A tryptophan at the end of a short helix marks this site on the DUF4829 domain-containing protein from Desulforhabdus. Around it, nonpolar side chains are bordered by lysines and acidic loop residues. All structures and binding effects described here were computed, and none was measured.

Target: MSLIFILLLFSVSCATINKPKNDEKSLLIAVQGFLKAMKWEEYKIASVWVAPSAKEDFWKNIDRFQGKLHLLDYEIRDIGFQNPNPTKTVLLRCRYYSTSDPELRTKTLHQKWVFSVSPEGWQVLEPDLGGFLSEQP

Starting minibinder: SMKDKLVDAAVQAYMYGMYYLLENGIEDEYIKDLLYELLKFILEQLGYSDDDDDDDDDDDDDYYYN

Structure prediction before any mutation:
Amino acid sequence: MSLIFILLLFSVSCATINKPKNDEKSLLIAVQGFLKAMKWEEYKIASVWVAPSAKEDFWKNIDRFQGKLHLLDYEIRDIGFQNPNPTKTVLLRCRYYSTSDPELRTKTLHQKWVFSVSPEGWQVLEPDLGGFLSEQP
Amino acid sequence: SMKDKLVDAAVQAYMYGMYYLLENGIEDEYIKDLLYELLKFILEQLGYSDDDDDDDDDDDDDYYYN
């Protein structure tokens, strides 16, 4: 109820104070949204944060991932925002298991993110999902 | 293109709400989950759900990857 009212107030303000921000907080939120969608296996929703140039590779890896690997938890270990490179490296510690071997495993992903102008906002250029697959024996 | 703009707007609204919570130190997980569920609901209305038996006609593009 009150959340809907808050959203209406936000839409009135959106043009002046709600511009997507090229800052560390916005990157953190985008990464968390992407990983939350990945954890819930809602890959179409996750794709809203995937850069257009990376979508083909993303879906290719999802075809190998889906039904076989399950993300249990994630922790953002580092965001290299002080790097002047427009592409920011995000280190993620992920806990996951496979259907064929349900022992919990841990992997650190090295993702590359960029602040885009179309669509405006943070997007992952290199999700690094292949790292999960390379550790399958 | 209209659907793409609506998707972008829904994502921007989600990002704004999460940014507001972070800026104000609000750590309530129920509110964060509600924002995510609202985004999910809106995107699903815009066709971001699992394919069901929706429209083979629209899916005749062999590429999808298109």

In the starting model, the binder's first helix lay against target Ile29, Ala30, Val48 and that tryptophan, Trp49. Its second helix met target Lys36, Glu42 and Ile45. Each trial edited the incumbent, the best design up to that point. Residues belong to the binder unless marked as the target's.

## Trial 1: Tyr16 and Lys40

Changing Tyr16 to Ile and Lys40 to Gly was predicted to diminish binding sharply. Tyr16 had rested against target Asn18, and Lys40 had formed a salt bridge with target Glu42. The variant could not be placed reliably. Glycine cannot pair with a charge and may also have loosened the second helix.

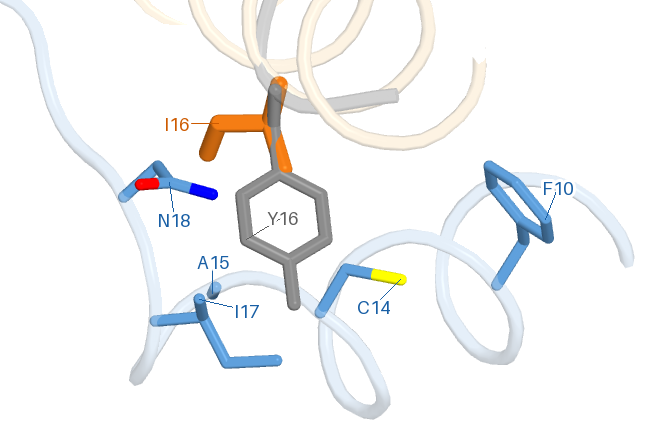
Tyr16 to Ile near target Ile17 and Asn18, with the old side chain gray, the new one orange and target residues blue. Dashes in these pictures mark polar contacts in a single prediction; the discussion ignores those that don't recur across predictions.

## Trial 2: Tyr19, Tyr36 and Lys40

With Tyr19 to Leu, Tyr36 to Leu and Lys40 to Ser, the modelled interface deteriorated severely. The tyrosines, one on each helix, had combined broad packing with hydrogen bonds, Tyr19 to target Asp23 and Tyr36 to target Glu42. Leucine cannot make those bonds, and serine cannot form a salt bridge. No dependable arrangement emerged.

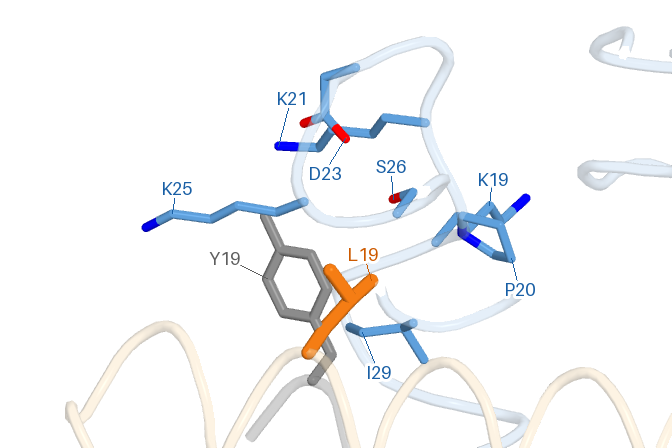
Tyr19 to Leu beside target Asp23, Lys25, Ser26 and Ile29.

## Trial 3: Tyr19, Tyr36 and Tyr48

A variant carrying Tyr19 to His, Tyr36 to Arg and Tyr48 to Ala was predicted to bind far worse. Its placement was again uncertain. Histidine and arginine can donate hydrogen bonds but probably fitted less well, while alanine removed a loop ring that had covered target Lys44 and Val48.

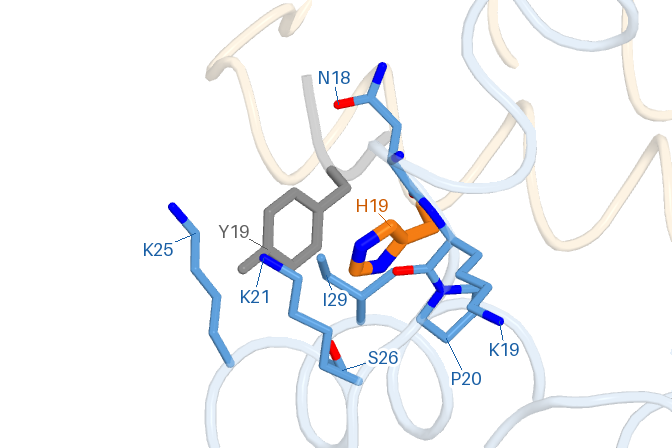
Tyr19 to His beside target Lys21, Ser26 and Ile29.

## Trial 4: Asp8 and Ser49

Asp8 to Tyr and Ser49 to Leu together strengthened the modelled interaction. Asp8, in the first helix, had only grazed target Pro119; tyrosine lay against it and hydrogen-bonded to the target's Glu120 backbone. In the loop, Leu49 exchanged a backbone hydrogen bond to target Lys44 for packing against target Lys44 and Ile45. The binder moved somewhat, bringing Val11 against target Trp49. Added nonpolar contact plausibly helped, and this design became the incumbent.

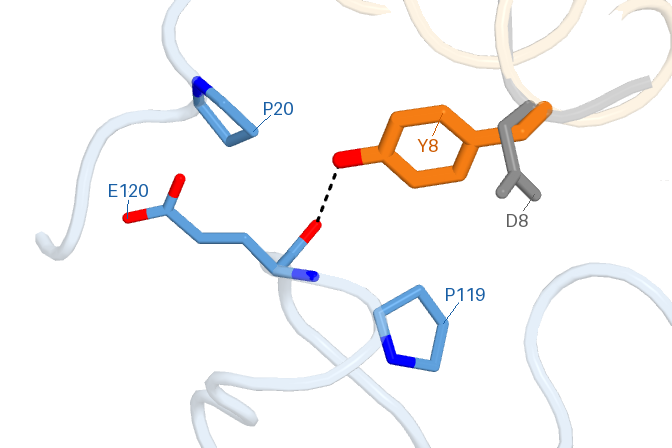
Asp8 to Tyr with target Pro119 and Glu120.

## Trial 5: Val7 and Met18

Predicted binding fell steeply after Val7 to Trp and Met18 to Val, both in the first helix. Val7 had made no lasting contact, whereas Met18 had reached target Ile29. With no trustworthy model, crowding by tryptophan and valine's shorter reach both remained possible causes.

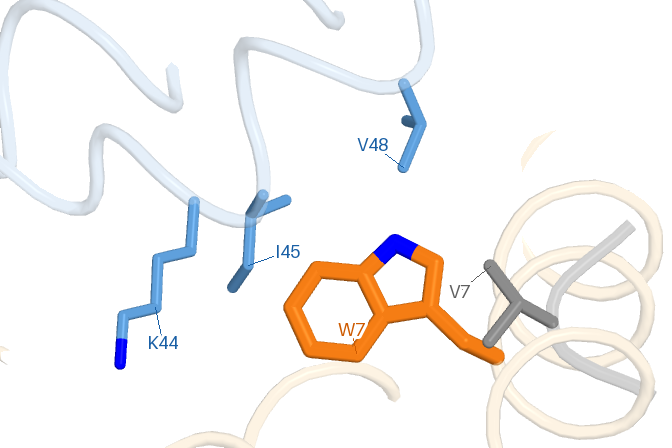
Val7 to Trp near target Lys44, Ile45 and Val48.

## Trial 6: Glu23 and Leu43

Glu23 to Phe with Leu43 to Gln made the modelled interaction much weaker. The edits removed the charge paired with target Lys25 and put a polar amide where leucine had met target Ile45. Either mismatch might have mattered, but the complex was too uncertain to tell.

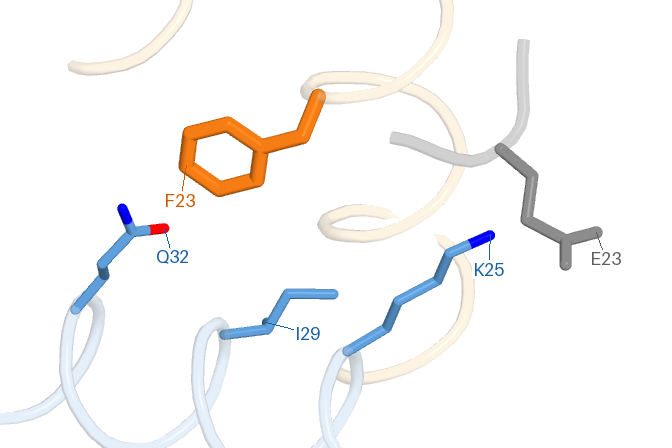
Glu23 to Phe, laid onto the earlier design's pose, near target Lys25, Ile29 and Gln32.

## Trial 7: Met15, Tyr16 and Leu22

The combination of Met15 to Asn, Tyr16 to Glu and Leu22 to Ala was predicted to bind worse. Methionine had spanned target Ile29, Ala30 and Trp49, a patch that asparagine only brushed. Glu16 lost the tyrosine's contact with target Val12, and Ala22 kept target Lys25 but fell short of target Ile29. Thinner packing along the first helix was a likely cause.

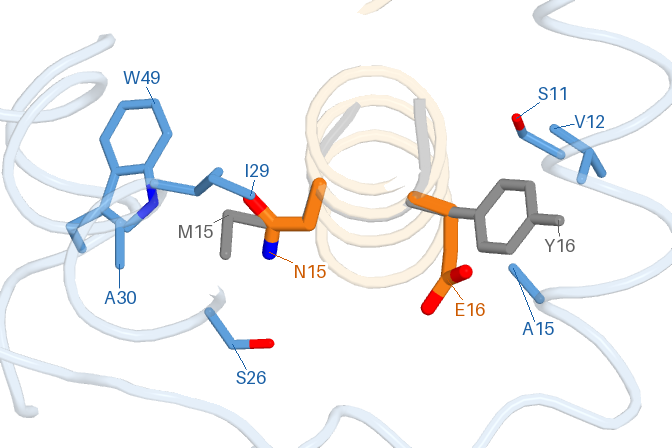
Tyr16 to Glu and Met15 to Asn near target Val12, Ile29, Ala30 and Trp49.

## Trial 8: Met15 and Lys40

Under Met15 to Trp and Lys40 to Val, the modelled interface deteriorated. Trp15 left target Ala30 and Trp49 for the loop around target Pro20 and hydrogen-bonded to target Ser26. As the binder shifted, Tyr19 lost its bond to target Asp23. Val40 still touched target Ile45 but gave up the salt bridge. The new contacts apparently did not repay these losses.

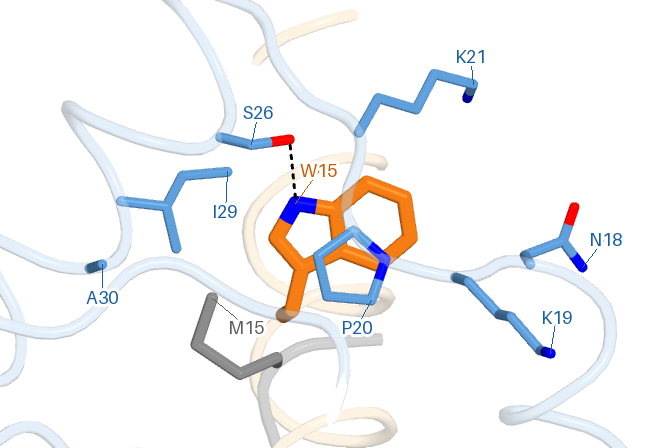
Met15 to Trp among target Asn18, Pro20, Ser26 and Ile29.

## Trial 9: Tyr16, Tyr48 and Tyr65

Tyr16 to Gln, Tyr48 to Phe and Tyr65 to Phe were jointly predicted to boost binding. Phe48 retained the packing against target Lys44 and Val48 without tyrosine's hydrogen bonds, suggesting that the ring sufficed. Gln16 skimmed target Cys14 and Asn18, and position 65 stayed uninvolved. Leu38 gained target Leu7, while Glu23's salt bridge lapsed. These contacts did not clearly explain the gain, but all the edits were carried forward.

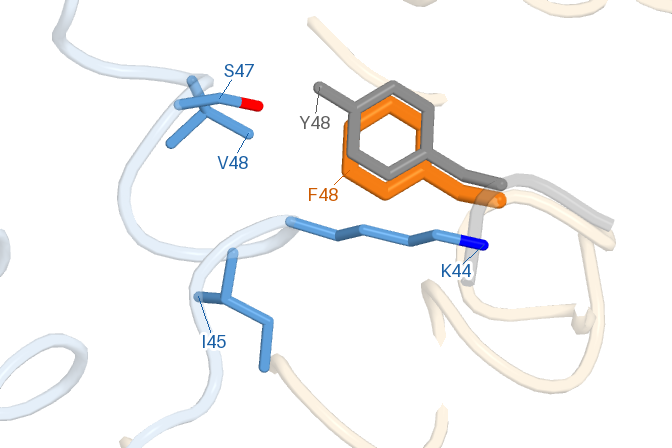
Tyr48 to Phe against target Lys44, Ser47 and Val48.

## Trial 10: Val11, Lys40 and Asn66

Introducing Val11 to Trp, Lys40 to Tyr and Asn66 to His left the modelled interaction far weaker. The binder docked differently. Valine had fitted against target Val48 and Trp49, but tryptophan lay by target Lys36, Ala37, Trp40 and Ile45, perhaps too large for the original space. Tyr40 traded the salt bridge for contact with target Trp40, and His66 stayed clear.

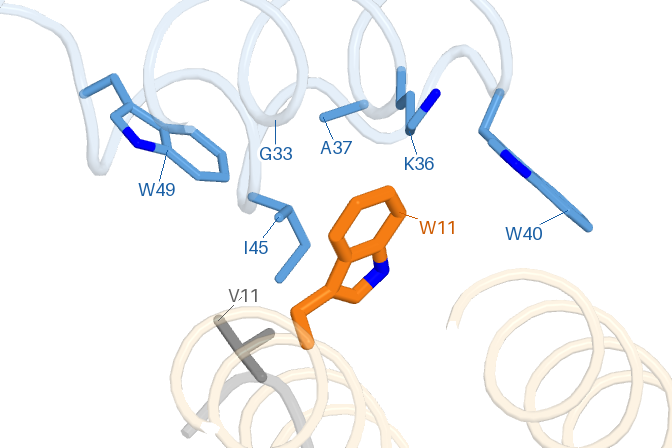
Val11 to Trp near target Ala37, Trp40 and Ile45, with the old binder laid onto the new pose.

## Trial 11: Gly17, Ile42 and Tyr64

The modelled interface improved with Gly17 to Ser, Ile42 to Thr and Tyr64 to Phe. Where glycine had offered nothing, Ser17 touched target Leu9 and hydrogen-bonded to target Ser13. Nearby, Ala13 settled against target Ser13 and Cys14, and Gln12 against target Ile17. Positions 42 and 64 made little or no contact, so serine was the likeliest contributor, though it was not tested alone. This became the incumbent.

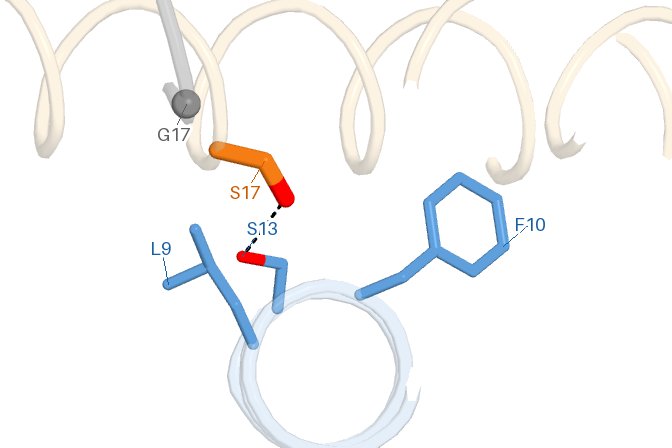
Gly17 to Ser with target Leu9, Phe10 and Ser13.

## Trial 12: Lys3, Gln12 and Met15

Lys3 to Ile, Gln12 to Asn and Met15 to Gln brought a large drop in predicted binding. Position 3 remained off the interface. The shorter Asn12 left target Ile17 for target Ala15 and Pro20, while Gln15 lost target Ala30 but hydrogen-bonded to target Trp49. The binder slid, and Ala13 parted from the target's N-terminal helix, which may have been costly.

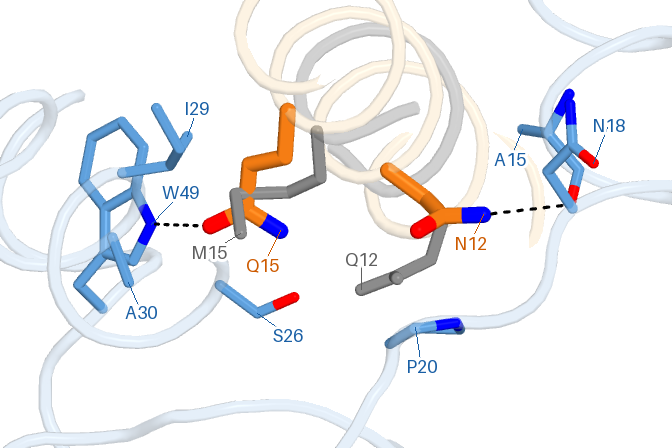
Met15 to Gln and Gln12 to Asn near target Ala15, Pro20, Ile29 and Trp49.

## Trial 13: Asp4, Val7 and Gln12

After Asp4 to Glu, Val7 to Ala and Gln12 to Asn, the design was predicted to bind worse. Glu4 made no consistent contact, and Ala7 just reached target Val48. Asn12 again lost target Ile17, as did Gln16, which also lost a hydrogen bond to the target's Thr16 backbone. Glutamine's extra length at position 12 may have steadied this loop.

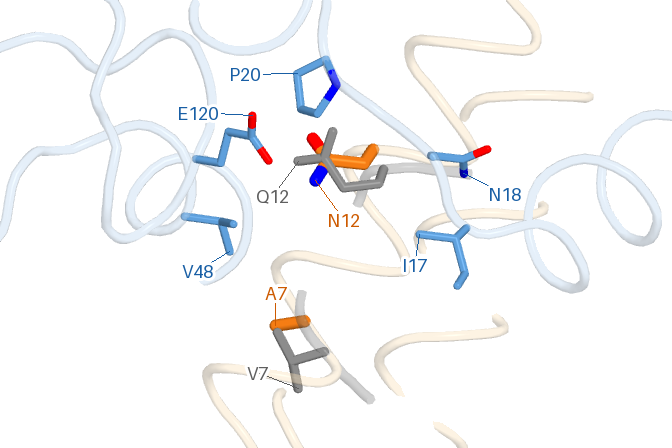
Gln12 to Asn and Val7 to Ala near target Ile17, Pro20 and Val48.

## Trial 14: Leu6, Met15 and Gln45

Leu6 to Lys, Met15 to Gln and Gln45 to Arg left predicted binding essentially unchanged, and the incumbent stayed. Positions 6 and 45 did not engage the target. Gln15 kept target Ile29 and hydrogen-bonded to target Trp49, possibly offsetting lost packing. It was therefore unlikely to explain trial 12 by itself.

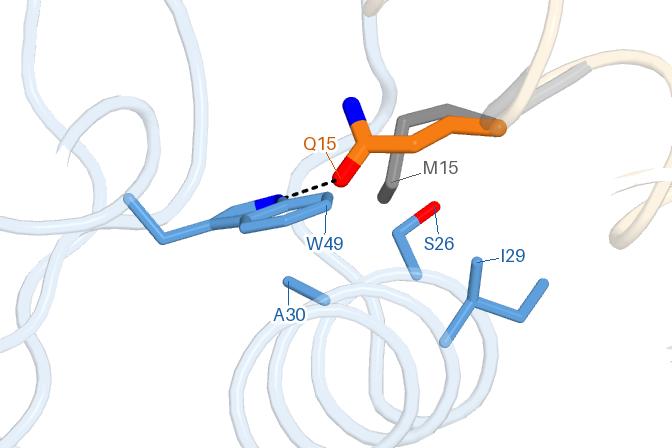
Met15 to Gln beside target Ile29, Ala30 and Trp49.

## Trial 15: Tyr8, Ser17 and Leu22

The modelled interaction weakened with Tyr8 to Asn, Ser17 to Gly and Leu22 to Ala. Asn8 scarcely reached target Pro119 and Glu120, Gly17 lost the bond to target Ser13, and Ala22 again missed target Ile29. Each shortened side chain surrendered contact, so none could be singled out.

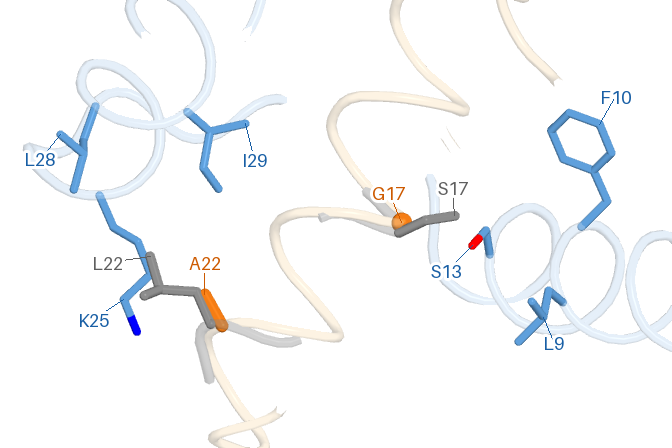
Leu22 to Ala and Ser17 to Gly near target Leu9, Ser13, Lys25 and Ile29.

## Trial 16: Gln12 and Ser17

Pairing Gln12 to Asn with Ser17 to Gly was predicted to diminish binding. Asn12 moved from target Ile17 to target Pro20, and Gly17 lost target Leu9 and Ser13. Ala13 and Gln16 also shed contacts, suggesting a looser hold on the target's N-terminal helix and adjoining loop.

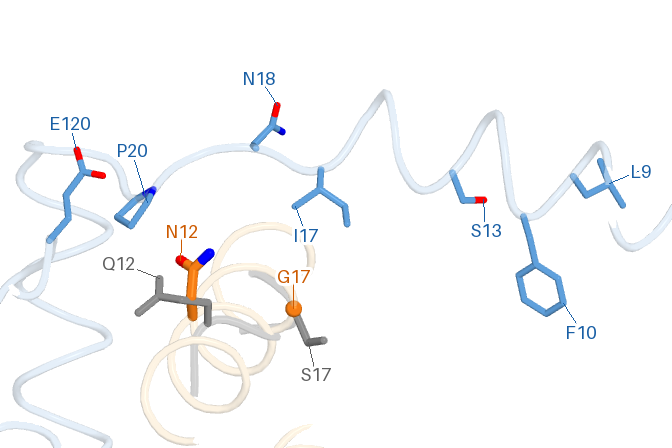
Gln12 to Asn and Ser17 to Gly near target Leu9, Ser13, Ile17 and Pro20.

## What the target favors

The best design came from trial 11 and was predicted to bind far better than the start, with a confidently modelled interface. It carried Asp8 to Tyr, Tyr16 to Gln, Gly17 to Ser, Ile42 to Thr, Tyr48 to Phe, Ser49 to Leu, Tyr64 to Phe and Tyr65 to Phe.

Final sequence: SMKDKLVYAAVQAYMQSMYYLLENGIEDEYIKDLLYELLKFTLEQLGFLDDDDDDDDDDDDDYFFN

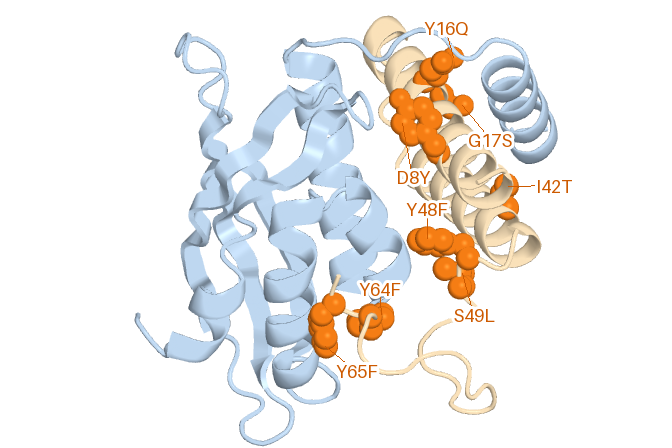
The final complex, with the target pale blue, the binder pale orange and side chains that differ from the start as orange spheres.

Because edits always came in groups, the preferences of single positions are inferences. The predictions favor a nonpolar center: a compact Val11 against target Val48 and Trp49, and Met15, Met18 and Leu22 around target Ile29, with glutamine tolerated at 15. Leu43, Phe48 and Leu49 cover the patch formed by target Lys44, Ile45 and Val48, while Leu35 and Leu38 meet target Phe10.

At the rim, they favor tyrosines at 8, 19 and 36, which both pack and hydrogen-bond, and Lys40 opposite target Glu42. Gln12, Gln16 and a small hydroxyl-bearing Ser17 suit the target's N-terminal helix and loop. They weigh against tryptophan at 7, 11 or 15, shorter side chains at 12 or 22, glycine at 17, and replacing Tyr19, Tyr36 or Lys40.